# A minibinder against the strand face of ribosomal protein uL18

A phenylalanine offered its ring from a strand of the target, with a tyrosine close by. The target was large ribosomal subunit protein uL18 from Gammaproteobacteria, and the binder had 89 residues. No experiment stood behind the structures or binding outcomes described here; all were computed predictions.

Target sequence: MKHSSARERKVKKVRHRIAELGSLRLTVFRTPRHIYAQLFTADGSKVLTSASSVEKDVRKEIAAETSSGKINIAQKVGALLADRAKTLGIDRVAFDRSGYKFHGRVKALAEAVRENGVQC

Starting binder: GPVEFDENFHMLREGAGEKPILVQLENLSAENSEIRVRPNSDGTVTAELSVNGKTKRTTVDKSEILNKPVLLSAEVDGDTYRLSVEVLD

Computed backbone of the complex, before any changes:
Amino acid sequence: MKHSSARERKVKKVRHRIAELGSLRLTVFRTPRHIYAQLFTADGSKVLTSASSVEKDVRKEIAAETSSGKINIAQKVGALLADRAKTLGIDRVAFDRSGYKFHGRVKALAEAVRENGVQC
Amino acid sequence: GPVEFDENFHMLREGAGEKPILVQLENLSAENSEIRVRPNSDGTVTAELSVNGKTKRTTVDKSEILNKPVLLSAEVDGDTYRLSVEVLD
């Protein structure tokens, strides 16, 4: 039924390359309201840690602010992911855009990860 | 702790055309917990949470989650263990 699109082929290429290098993989997924970050082993078989805007503590923080834009929320999720990665002793990951363009919320998340001490 | 996907299942879900299983973990320690996701031969998928030797399982039809993003949520709250699978349409 479904044929592989150009985006799907690019995502597969990136993930295959990361698996060949043995790098840990930071993957992003976004919906209109939320953003999710997950840290995988290189082959994708395990999720080592994660962070998202649906978490109770993140929702509380957002609700306490007068105005939180989607960029600000992505920054919070990136910072939280980085803190959790550092707690596991991880300071370097391969950033996997999951086929998204590197701008907006995706870029904000990645930059917040870097600003919080995790090379990507 | 880590969430582990069975080899056959993760190959299916990690392809470019498959929607992710997203993970939300609350109050779980890596030292005493494990989550495993595996396909079953009957066309269902089981997520299993193990904490201190006790297990909780949830099973959904593969057809319900195919091509849809899924949120796997696991939480320990005192003596209560919660494990759920939610389709994010």
């Amino acid at each position: 039924m479904k044929h592989s699109s150009a985006r799907e082929r690019k995502v597969k290429k990136v993930r295959h390359r990361i698996a060949e290098l043995g790098s840990l993989r930071l993957t992003v997924f976004r919906t209109p309201r939320h953003i999710y970050a997950q840290l995988f082993t290189a082959d994708g078989s395990k999720v080592l840690t994660s962070a998202s805007s649906v978490e109770k503590d993140v929702r509380k923080e957002i609700a306490a602010e007068t105005s939180s834009g989607k960029i600000n929320i992505a920054q919070k999720v990136g910072a939280l992911l980085a803190d959790r990665a550092k707690t596991l002793g991880i300071d370097r990951v391969a950033f996997d855009r999951s086929g998204y363009k590197f701008h907006g919320r995706v870029k904000a998340l990645a930059e917040a990860v870097r600003e919080n001490g995790v090379q990507c | 702790g880590p969430v582990e996907f069975d080899e056959n299942f993760h190959m299916l879900r990690e392809g470019a055309g498959e929607k992710p299983i997203l993970v939300q973990l609350e109050n779980l320690s890596a030292e005493n917990s494990e989550i495993r996701v595996r396909p079953n031969s009957d066309g269902t998928v089981t997520a299993e949470l193990s904490v201190n030797g006790k297990t909780k399982r949830t099973t959904v039809d593969k057809s319900e989650i195919l091509n849809k993003p899924v949120l796997l949520s696991a939480e320990v709250d005192g003596d209560t263990y919660r494990l759920s699978v939610e389709v994010l349409d």

At the start, binder Pro20, Leu22 and Pro69 lay against that ring, target Phe29. The binder's first strand paired with target Ser45 and Val47, its second hydrogen-bonded to target Gln38 and Ser50, and its first helix reached the target's N-terminal region. Each mutant was built on the best design so far, called the reference, and compared with it. Edited residues always belonged to the binder.

## The first two strands and the aromatic patch

With leucine in place of Glu4 and aspartate in place of Glu26, the binder was predicted to be looser than the reference. Leu4 still lay against target Lys46, but without a charge to complement it, and Asp26 only grazed target Lys56. The binder shifted, gaining packing through Phe5 and Leu88 but losing the salt bridge from Glu14 to target Arg15.

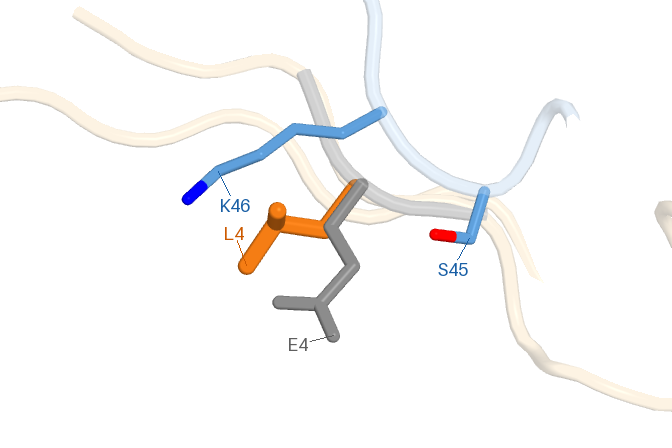
Leucine in place of Glu4 near target Ser45 and Lys46, with the old side chain gray, the new one orange and target residues blue. Each close-up shows one of several predicted models, with close polar atoms joined by dashes; the text goes by what most predictions agree on, which may be fewer bonds.

Predicted binding with phenylalanine in place of both Glu4 and Leu22, and isoleucine in place of Glu26, was much worse than that of the reference. No reliable complex emerged. Leu22, on the second strand, had nestled against target Phe29 and Tyr36, where a rigid ring may have fitted poorly.

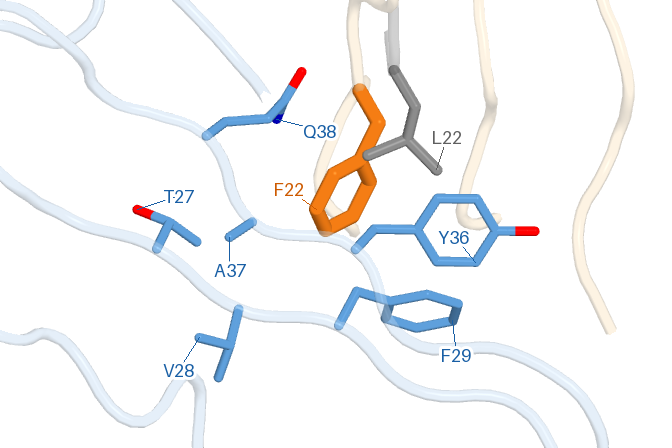
Phenylalanine in place of Leu22, with target Phe29, Tyr36 and Gln38.

Carrying lysine in place of Pro2, methionine in place of Ile21 and histidine in place of Leu22, the binder was expected to bind far more weakly. Its placement became uncertain. Pro2 had touched target Lys46, which another lysine might repel, and histidine brought polarity to the aromatic patch.

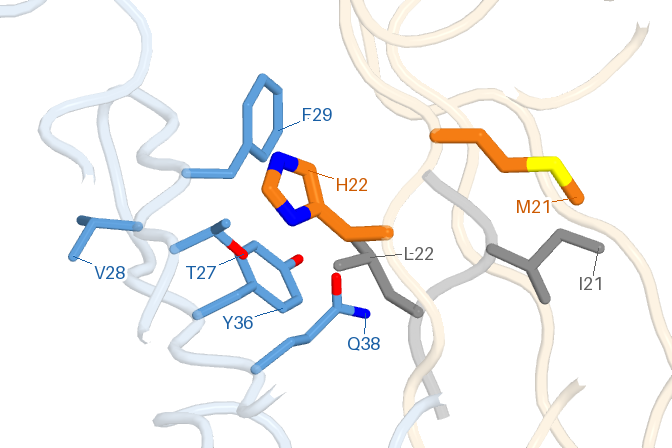
Histidine in place of Leu22 and methionine in place of Ile21, with target Phe29, Tyr36 and Gln38.

When glutamate was put in place of Gly1 and glutamine in place of Glu75, modelled binding weakened sharply. The mutant had no dependable position on the target. Gly1 had hardly touched target Val47, whereas Glu75, on the sixth strand, had formed a salt bridge with target Lys56. Losing that charge was a plausible cause, though untested alone.

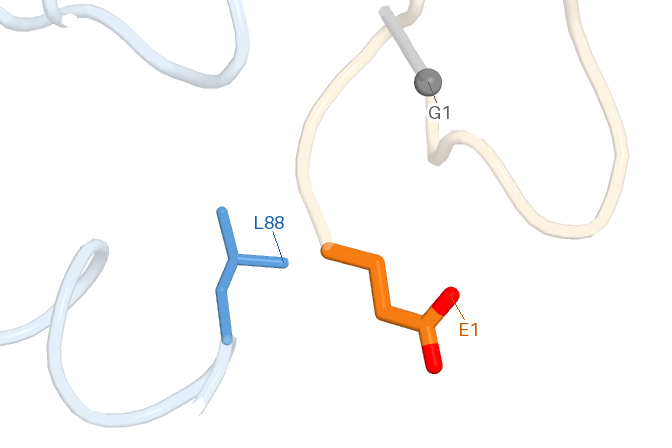
Glutamate in place of Gly1, overlaid on the earlier pose, with target Leu88.

The mutant with aspartate in place of Glu4, tyrosine in place of His10 and methionine in place of Leu22 was predicted to be much looser. It could not be placed with confidence. His10, in the first helix, had hydrogen-bonded to the backbone of target Asp43. Tyrosine may have been too large there, and flexible methionine may have matched the aromatic patch less well than leucine.

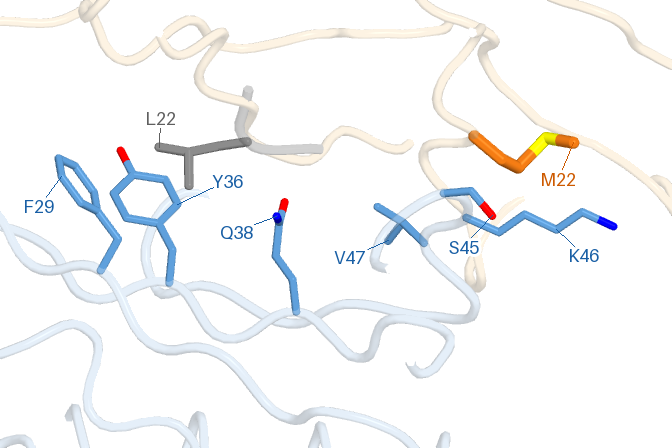
Methionine in place of Leu22, overlaid on the earlier pose, with target residues including Phe29, Tyr36 and Gln38.

Computed binding with methionine in place of Phe5 and phenylalanine in place of Leu88 fell far below the reference, with no trustworthy complex. Phe5 had paired with the backbone of target Ser45 and packed against target Val47; Leu88 had only brushed target Tyr36. Methionine could offer the same backbone bond, so side-chain shape at either position was the likelier problem.

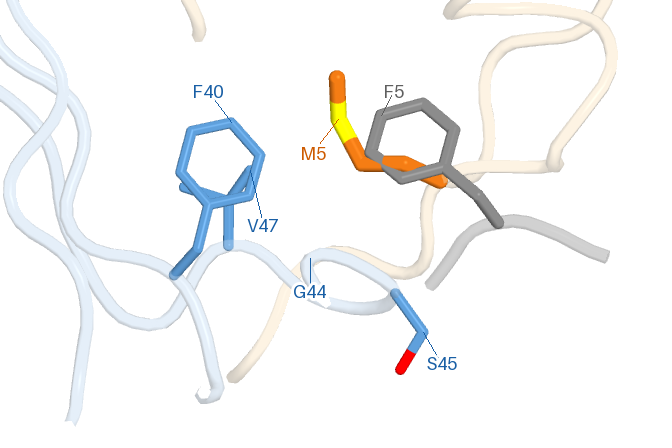
Methionine in place of Phe5, with target Phe40, Gly44, Ser45 and Val47.

With lysine in place of Glu4 and tyrosine in place of Gly17, the binder was expected to bind less well. Lys4 kept only a glancing contact with target Lys46, consistent with repulsion, and Tyr17, in a loop, found no stable partner. Binder Glu26 and Arg82 came near like charges, target Glu55 and Lys56 respectively. The bonds from Val23 to target Gln38 and from Glu14 to target Arg15 were lost.

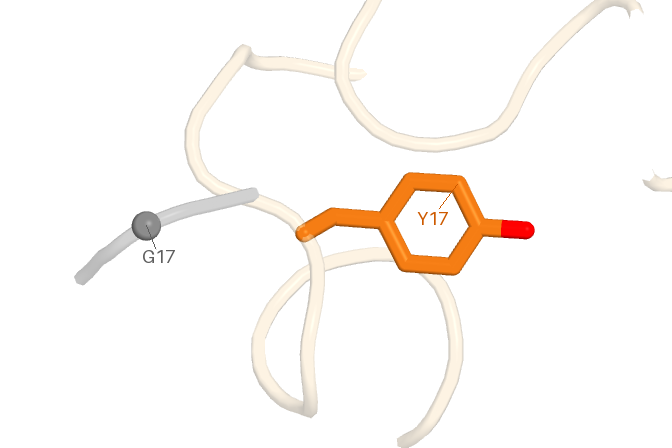
Tyrosine in place of Gly17, with the old binder overlaid on the new pose and no target residue near enough to draw.

Putting aspartate in place of Val3 and glutamine in place of Ile21 greatly weakened predicted binding. No clear binding mode remained. Val3 had both paired with and packed against target Val47, and Ile21 had bonded through its backbone to target Gln38. Both new residues favor strands less than the originals, which may have unsettled those bonds.

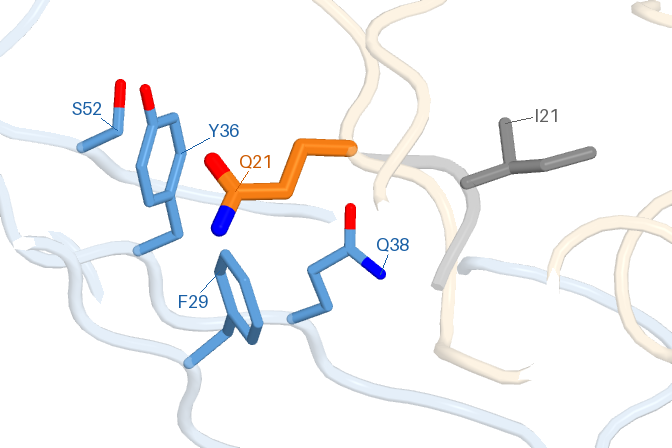
Glutamine in place of Ile21, overlaid on the earlier pose, with target Phe29, Tyr36, Gln38 and Ser52.

A binder with valine in place of Leu22, phenylalanine in place of Pro69 and lysine in place of Leu71 was modelled as far looser. Its docking was unresolved. All three positions had bordered target Phe29 or Tyr36, so the edits shortened one nonpolar contact, enlarged another and set a charge beside them.

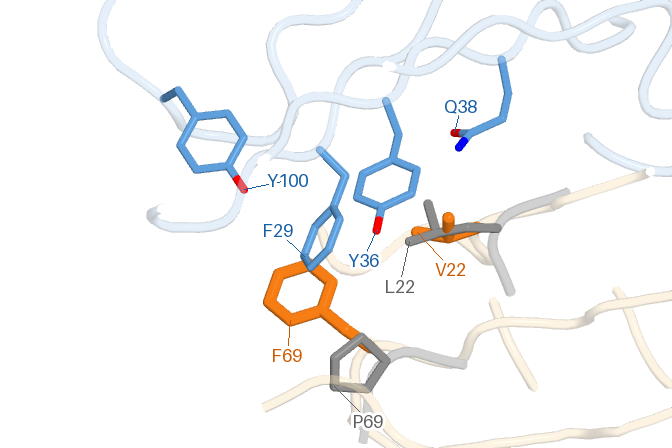
Valine in place of Leu22 and phenylalanine in place of Pro69, with target Phe29, Tyr36, Gln38 and Tyr100.

Predicted binding with histidine in place of Ala16 and arginine in place of Leu22 was much poorer, and the complex was ill defined. Ala16 had sat against target Glu8, Val11 and Lys12, perhaps with little room for a ring. Arginine can stack on aromatics, but its long, charged side chain may have been a poor substitute for compact leucine.

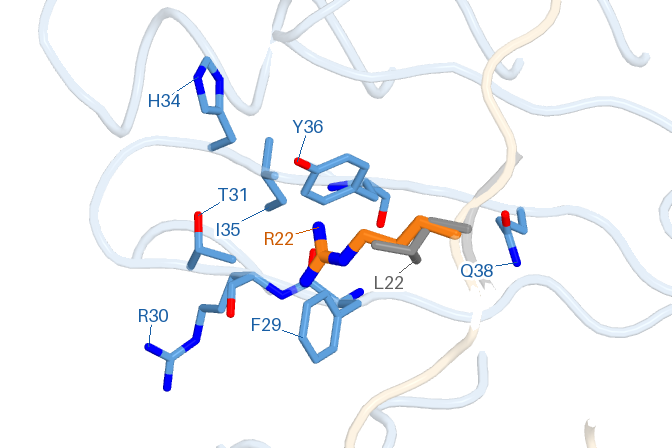
Arginine in place of Leu22, overlaid on the earlier pose, with target Phe29, Thr31, Tyr36 and Gln38.

With methionine in place of Ile21, isoleucine in place of Leu22 and glutamate in place of Pro69, the binder was expected to bind far worse. No convincing placement was found. Isoleucine kept leucine's size but branched nearer the backbone, while glutamate put a charge where proline had covered target Phe29.

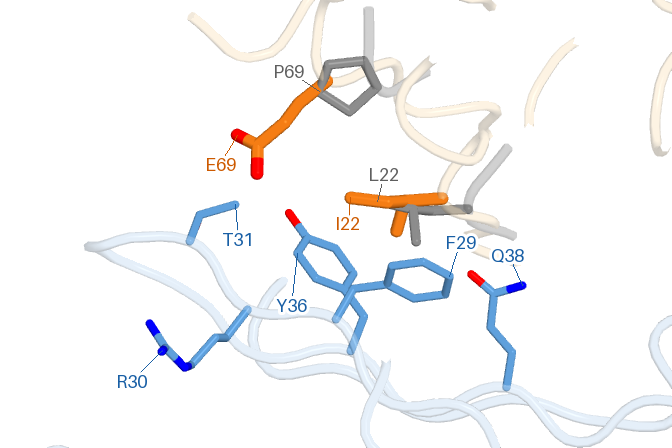
Isoleucine in place of Leu22 and glutamate in place of Pro69, with target Phe29, Thr31, Tyr36 and Gln38.

When aspartate went in place of both Val3 and Gly17, computed binding dropped steeply. The binder's position was again in doubt. Gly17 had scarcely reached target Glu8, and this second failure of a mutant carrying Asp3 suggested that target Val47 preferred a nonpolar, strand-forming neighbor.

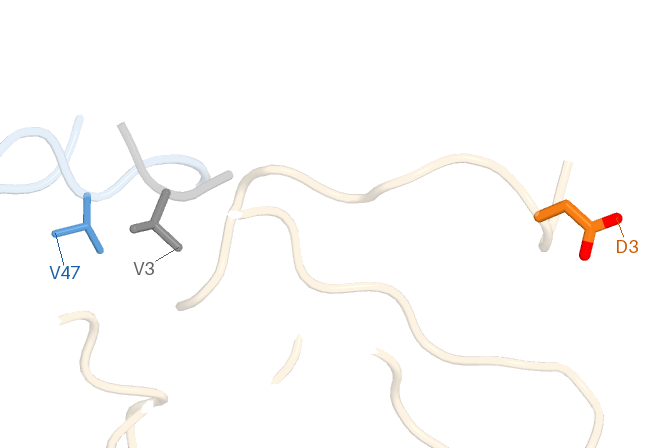
Aspartate in place of Val3, overlaid on the earlier pose, with target Val47.

## The flanks, from target Asp43 to Lys56

With histidine in place of Gln24 and glutamate in place of Arg57, the binder was predicted to be tighter than the reference. Gln24, on the second strand, had only skimmed target Val54 and Glu55; the histidine ring packed against both. Position 57 made no lasting contact before or after, so histidine was the likelier contributor. The Glu14 salt bridge to target Arg15 disappeared here too, suggesting it was dispensable. This mutant became the reference.

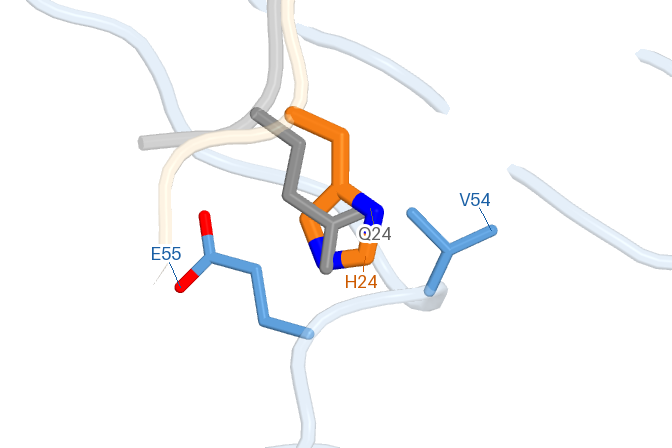
Histidine in place of Gln24, with target Val54 and Glu55.

Modelled binding with glutamine in place of His10, leucine in place of Thr58 and aspartate in place of Glu64 was better than that of the reference. His10 had by then only rested on target Ser45. Gln10 hydrogen-bonded to the backbone of target Asp43 and Gly44, a natural role for a flexible amide. Positions 58 and 64 had no steady target contact, while binder Leu71 gained packing on target Tyr36. All three edits were carried forward.

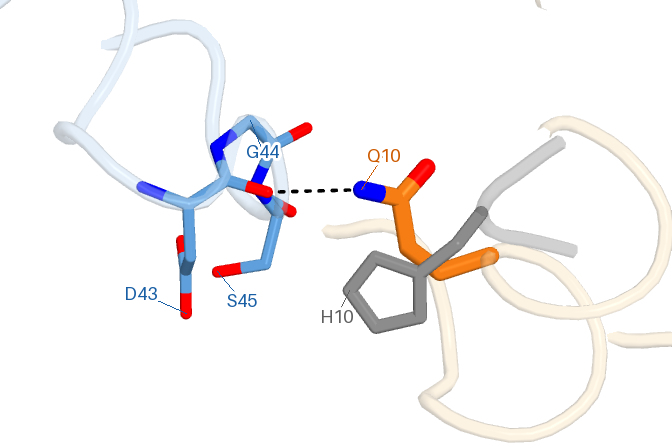
Glutamine in place of His10, with target Asp43, Gly44 and Ser45.

With glycine in place of Pro2 and leucine in place of Glu26, the binder was expected to bind much less well. In this reference, Pro2 had packed against target Leu48, and Glu26 had lain along target Lys56 and hydrogen-bonded to its backbone. Glycine made only faint contact, and leucine, unable to accept that bond, lost steady contact altogether. Binder Glu4 also lost its packing on target Lys46.

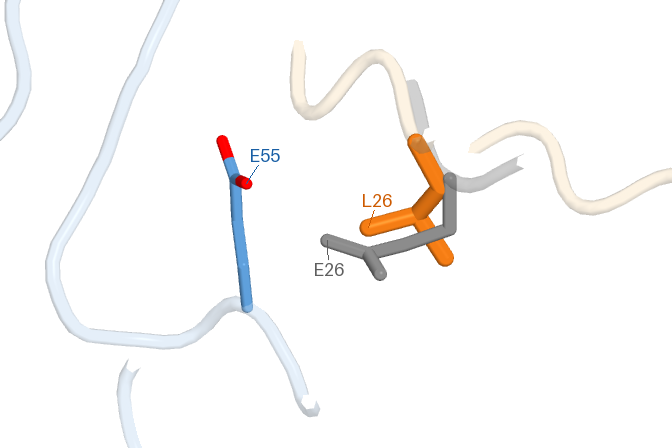
Leucine in place of Glu26, with the old binder overlaid on the new pose beside target Glu55.

## The contacts around target Gln38 and Lys46

Introducing tyrosine in place of Ile21 and valine in place of Pro69 weakened predicted binding greatly. Tyr21 kept the backbone bond to target Gln38, and Val69 still touched target Phe29. The binder shifted, however, and Gln10 lost its bond to target Gly44. The local contacts did not explain so large a drop.

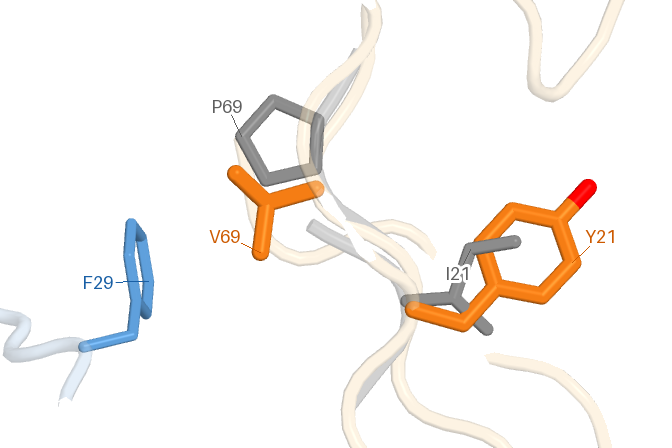
Tyrosine in place of Ile21 and valine in place of Pro69, with target Phe29.

The mutant with valine in place of Ile21, glutamine in place of Leu22 and aspartate in place of Glu26 was computed to be far looser. It yielded no credible complex. Leu22 had packed against target Phe29, Tyr36 and Gln38, a role a polar amide probably filled poorly, and aspartate may have been too short to reach target Lys56.

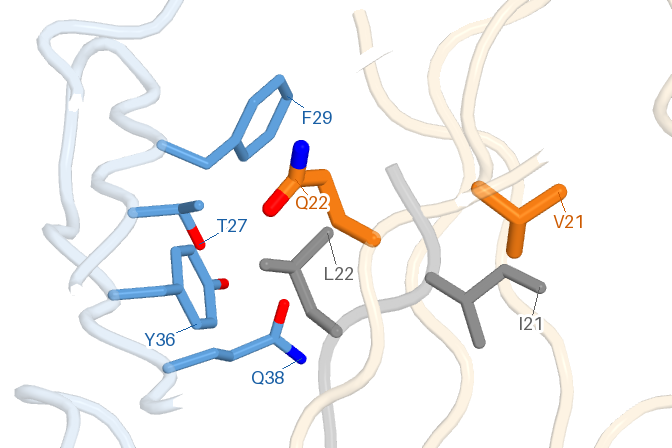
Glutamine in place of Leu22 and valine in place of Ile21, with target Thr27, Phe29, Tyr36 and Gln38.

Predicted binding with serine in place of Glu4 and alanine in place of Glu18 was better than that of the reference. Ser4 kept the packing on target Lys46, so an acid was apparently unnecessary there. Ala18 gave up a marginal loop contact with target Arg15. The bonds from Gln10 to target Asp43 and from Val23 to target Ser50 were lost, leaving the gain unexplained by contacts. Both edits were kept.

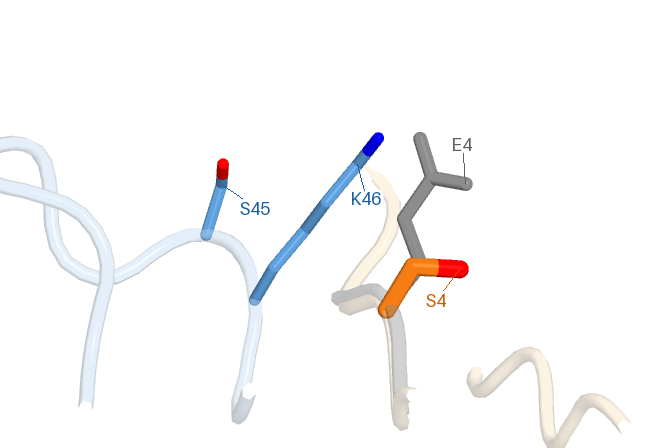
Serine in place of Glu4, with target Ser45 and Lys46.

With leucine in place of Ile21 and asparagine in place of Asp89, the binder was expected to bind worse. Leu21 retained the backbone bond to target Gln38, terminal Asn89 only grazed target Thr31 and Pro32, and Gln10 regained its bond to target Asp43. The contacts offered no clear reason for the decline.

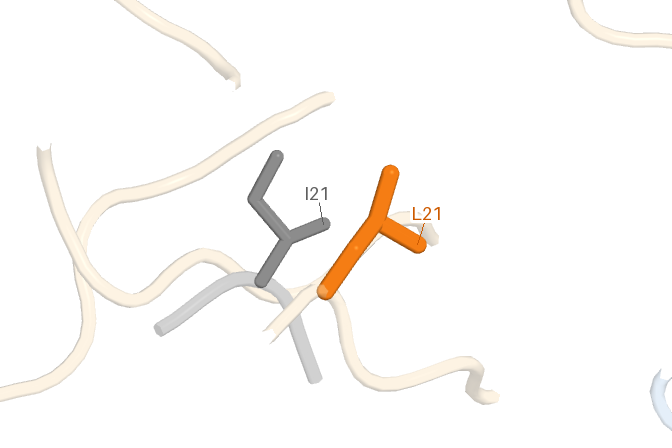
Leucine in place of Ile21, with no target residue near enough to draw.

## What the target favored

The best design carried Ser4, Gln10, Ala18, His24, Glu57, Leu58 and Asp64. It was predicted to bind far better than the starting binder, with a confidently modelled interface.

Final binder: GPVSFDENFQMLREGAGAKPILVHLENLSAENSEIRVRPNSDGTVTAELSVNGKTKELTVDKSDILNKPVLLSAEVDGDTYRLSVEVLD

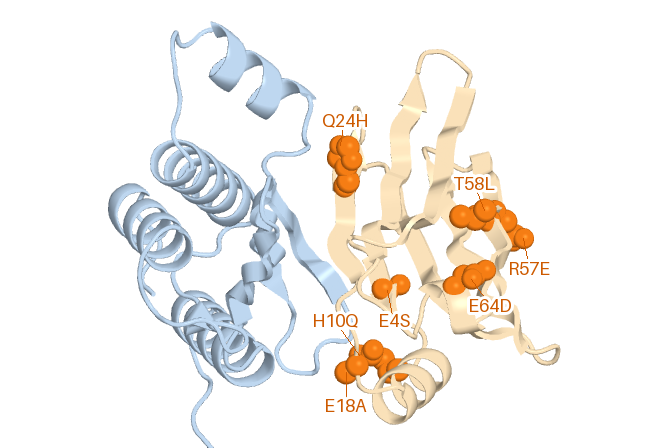
The final complex, with the target pale blue, the binder pale orange and side chains that differ from the start as orange spheres.

Every mutant combined edits, so the preferences at single positions remained inferences. The predictions favored nonpolar cover for target Phe29 and Tyr36, supplied by binder Pro20, Leu22, Pro69, Leu71 and Leu88. Every mutant that replaced Leu22 or Pro69 fared far worse, even with other nonpolar residues, suggesting that shape mattered as well as hydrophobicity.

They also favored backbone hydrogen bonds from two binder strands: Val3 and Phe5 with target Val47 and Ser45, and Ile21 and Val23 with target Gln38. No mutant replacing Ile21 matched its reference, perhaps because that side chain supported the binder's own fold.

On the flanks, the favored residues were a small serine at binder position 4 beside target Lys46, glutamine at 10 for the backbone of target Gly44, histidine at 24 against target Val54 and Glu55, and glutamates at 26 and 75 for target Lys56. The predictions argued against adding charge on the aromatic patch or beside target Val47, setting lysine next to target Lys46, and removing or shortening the acids that met target Lys56.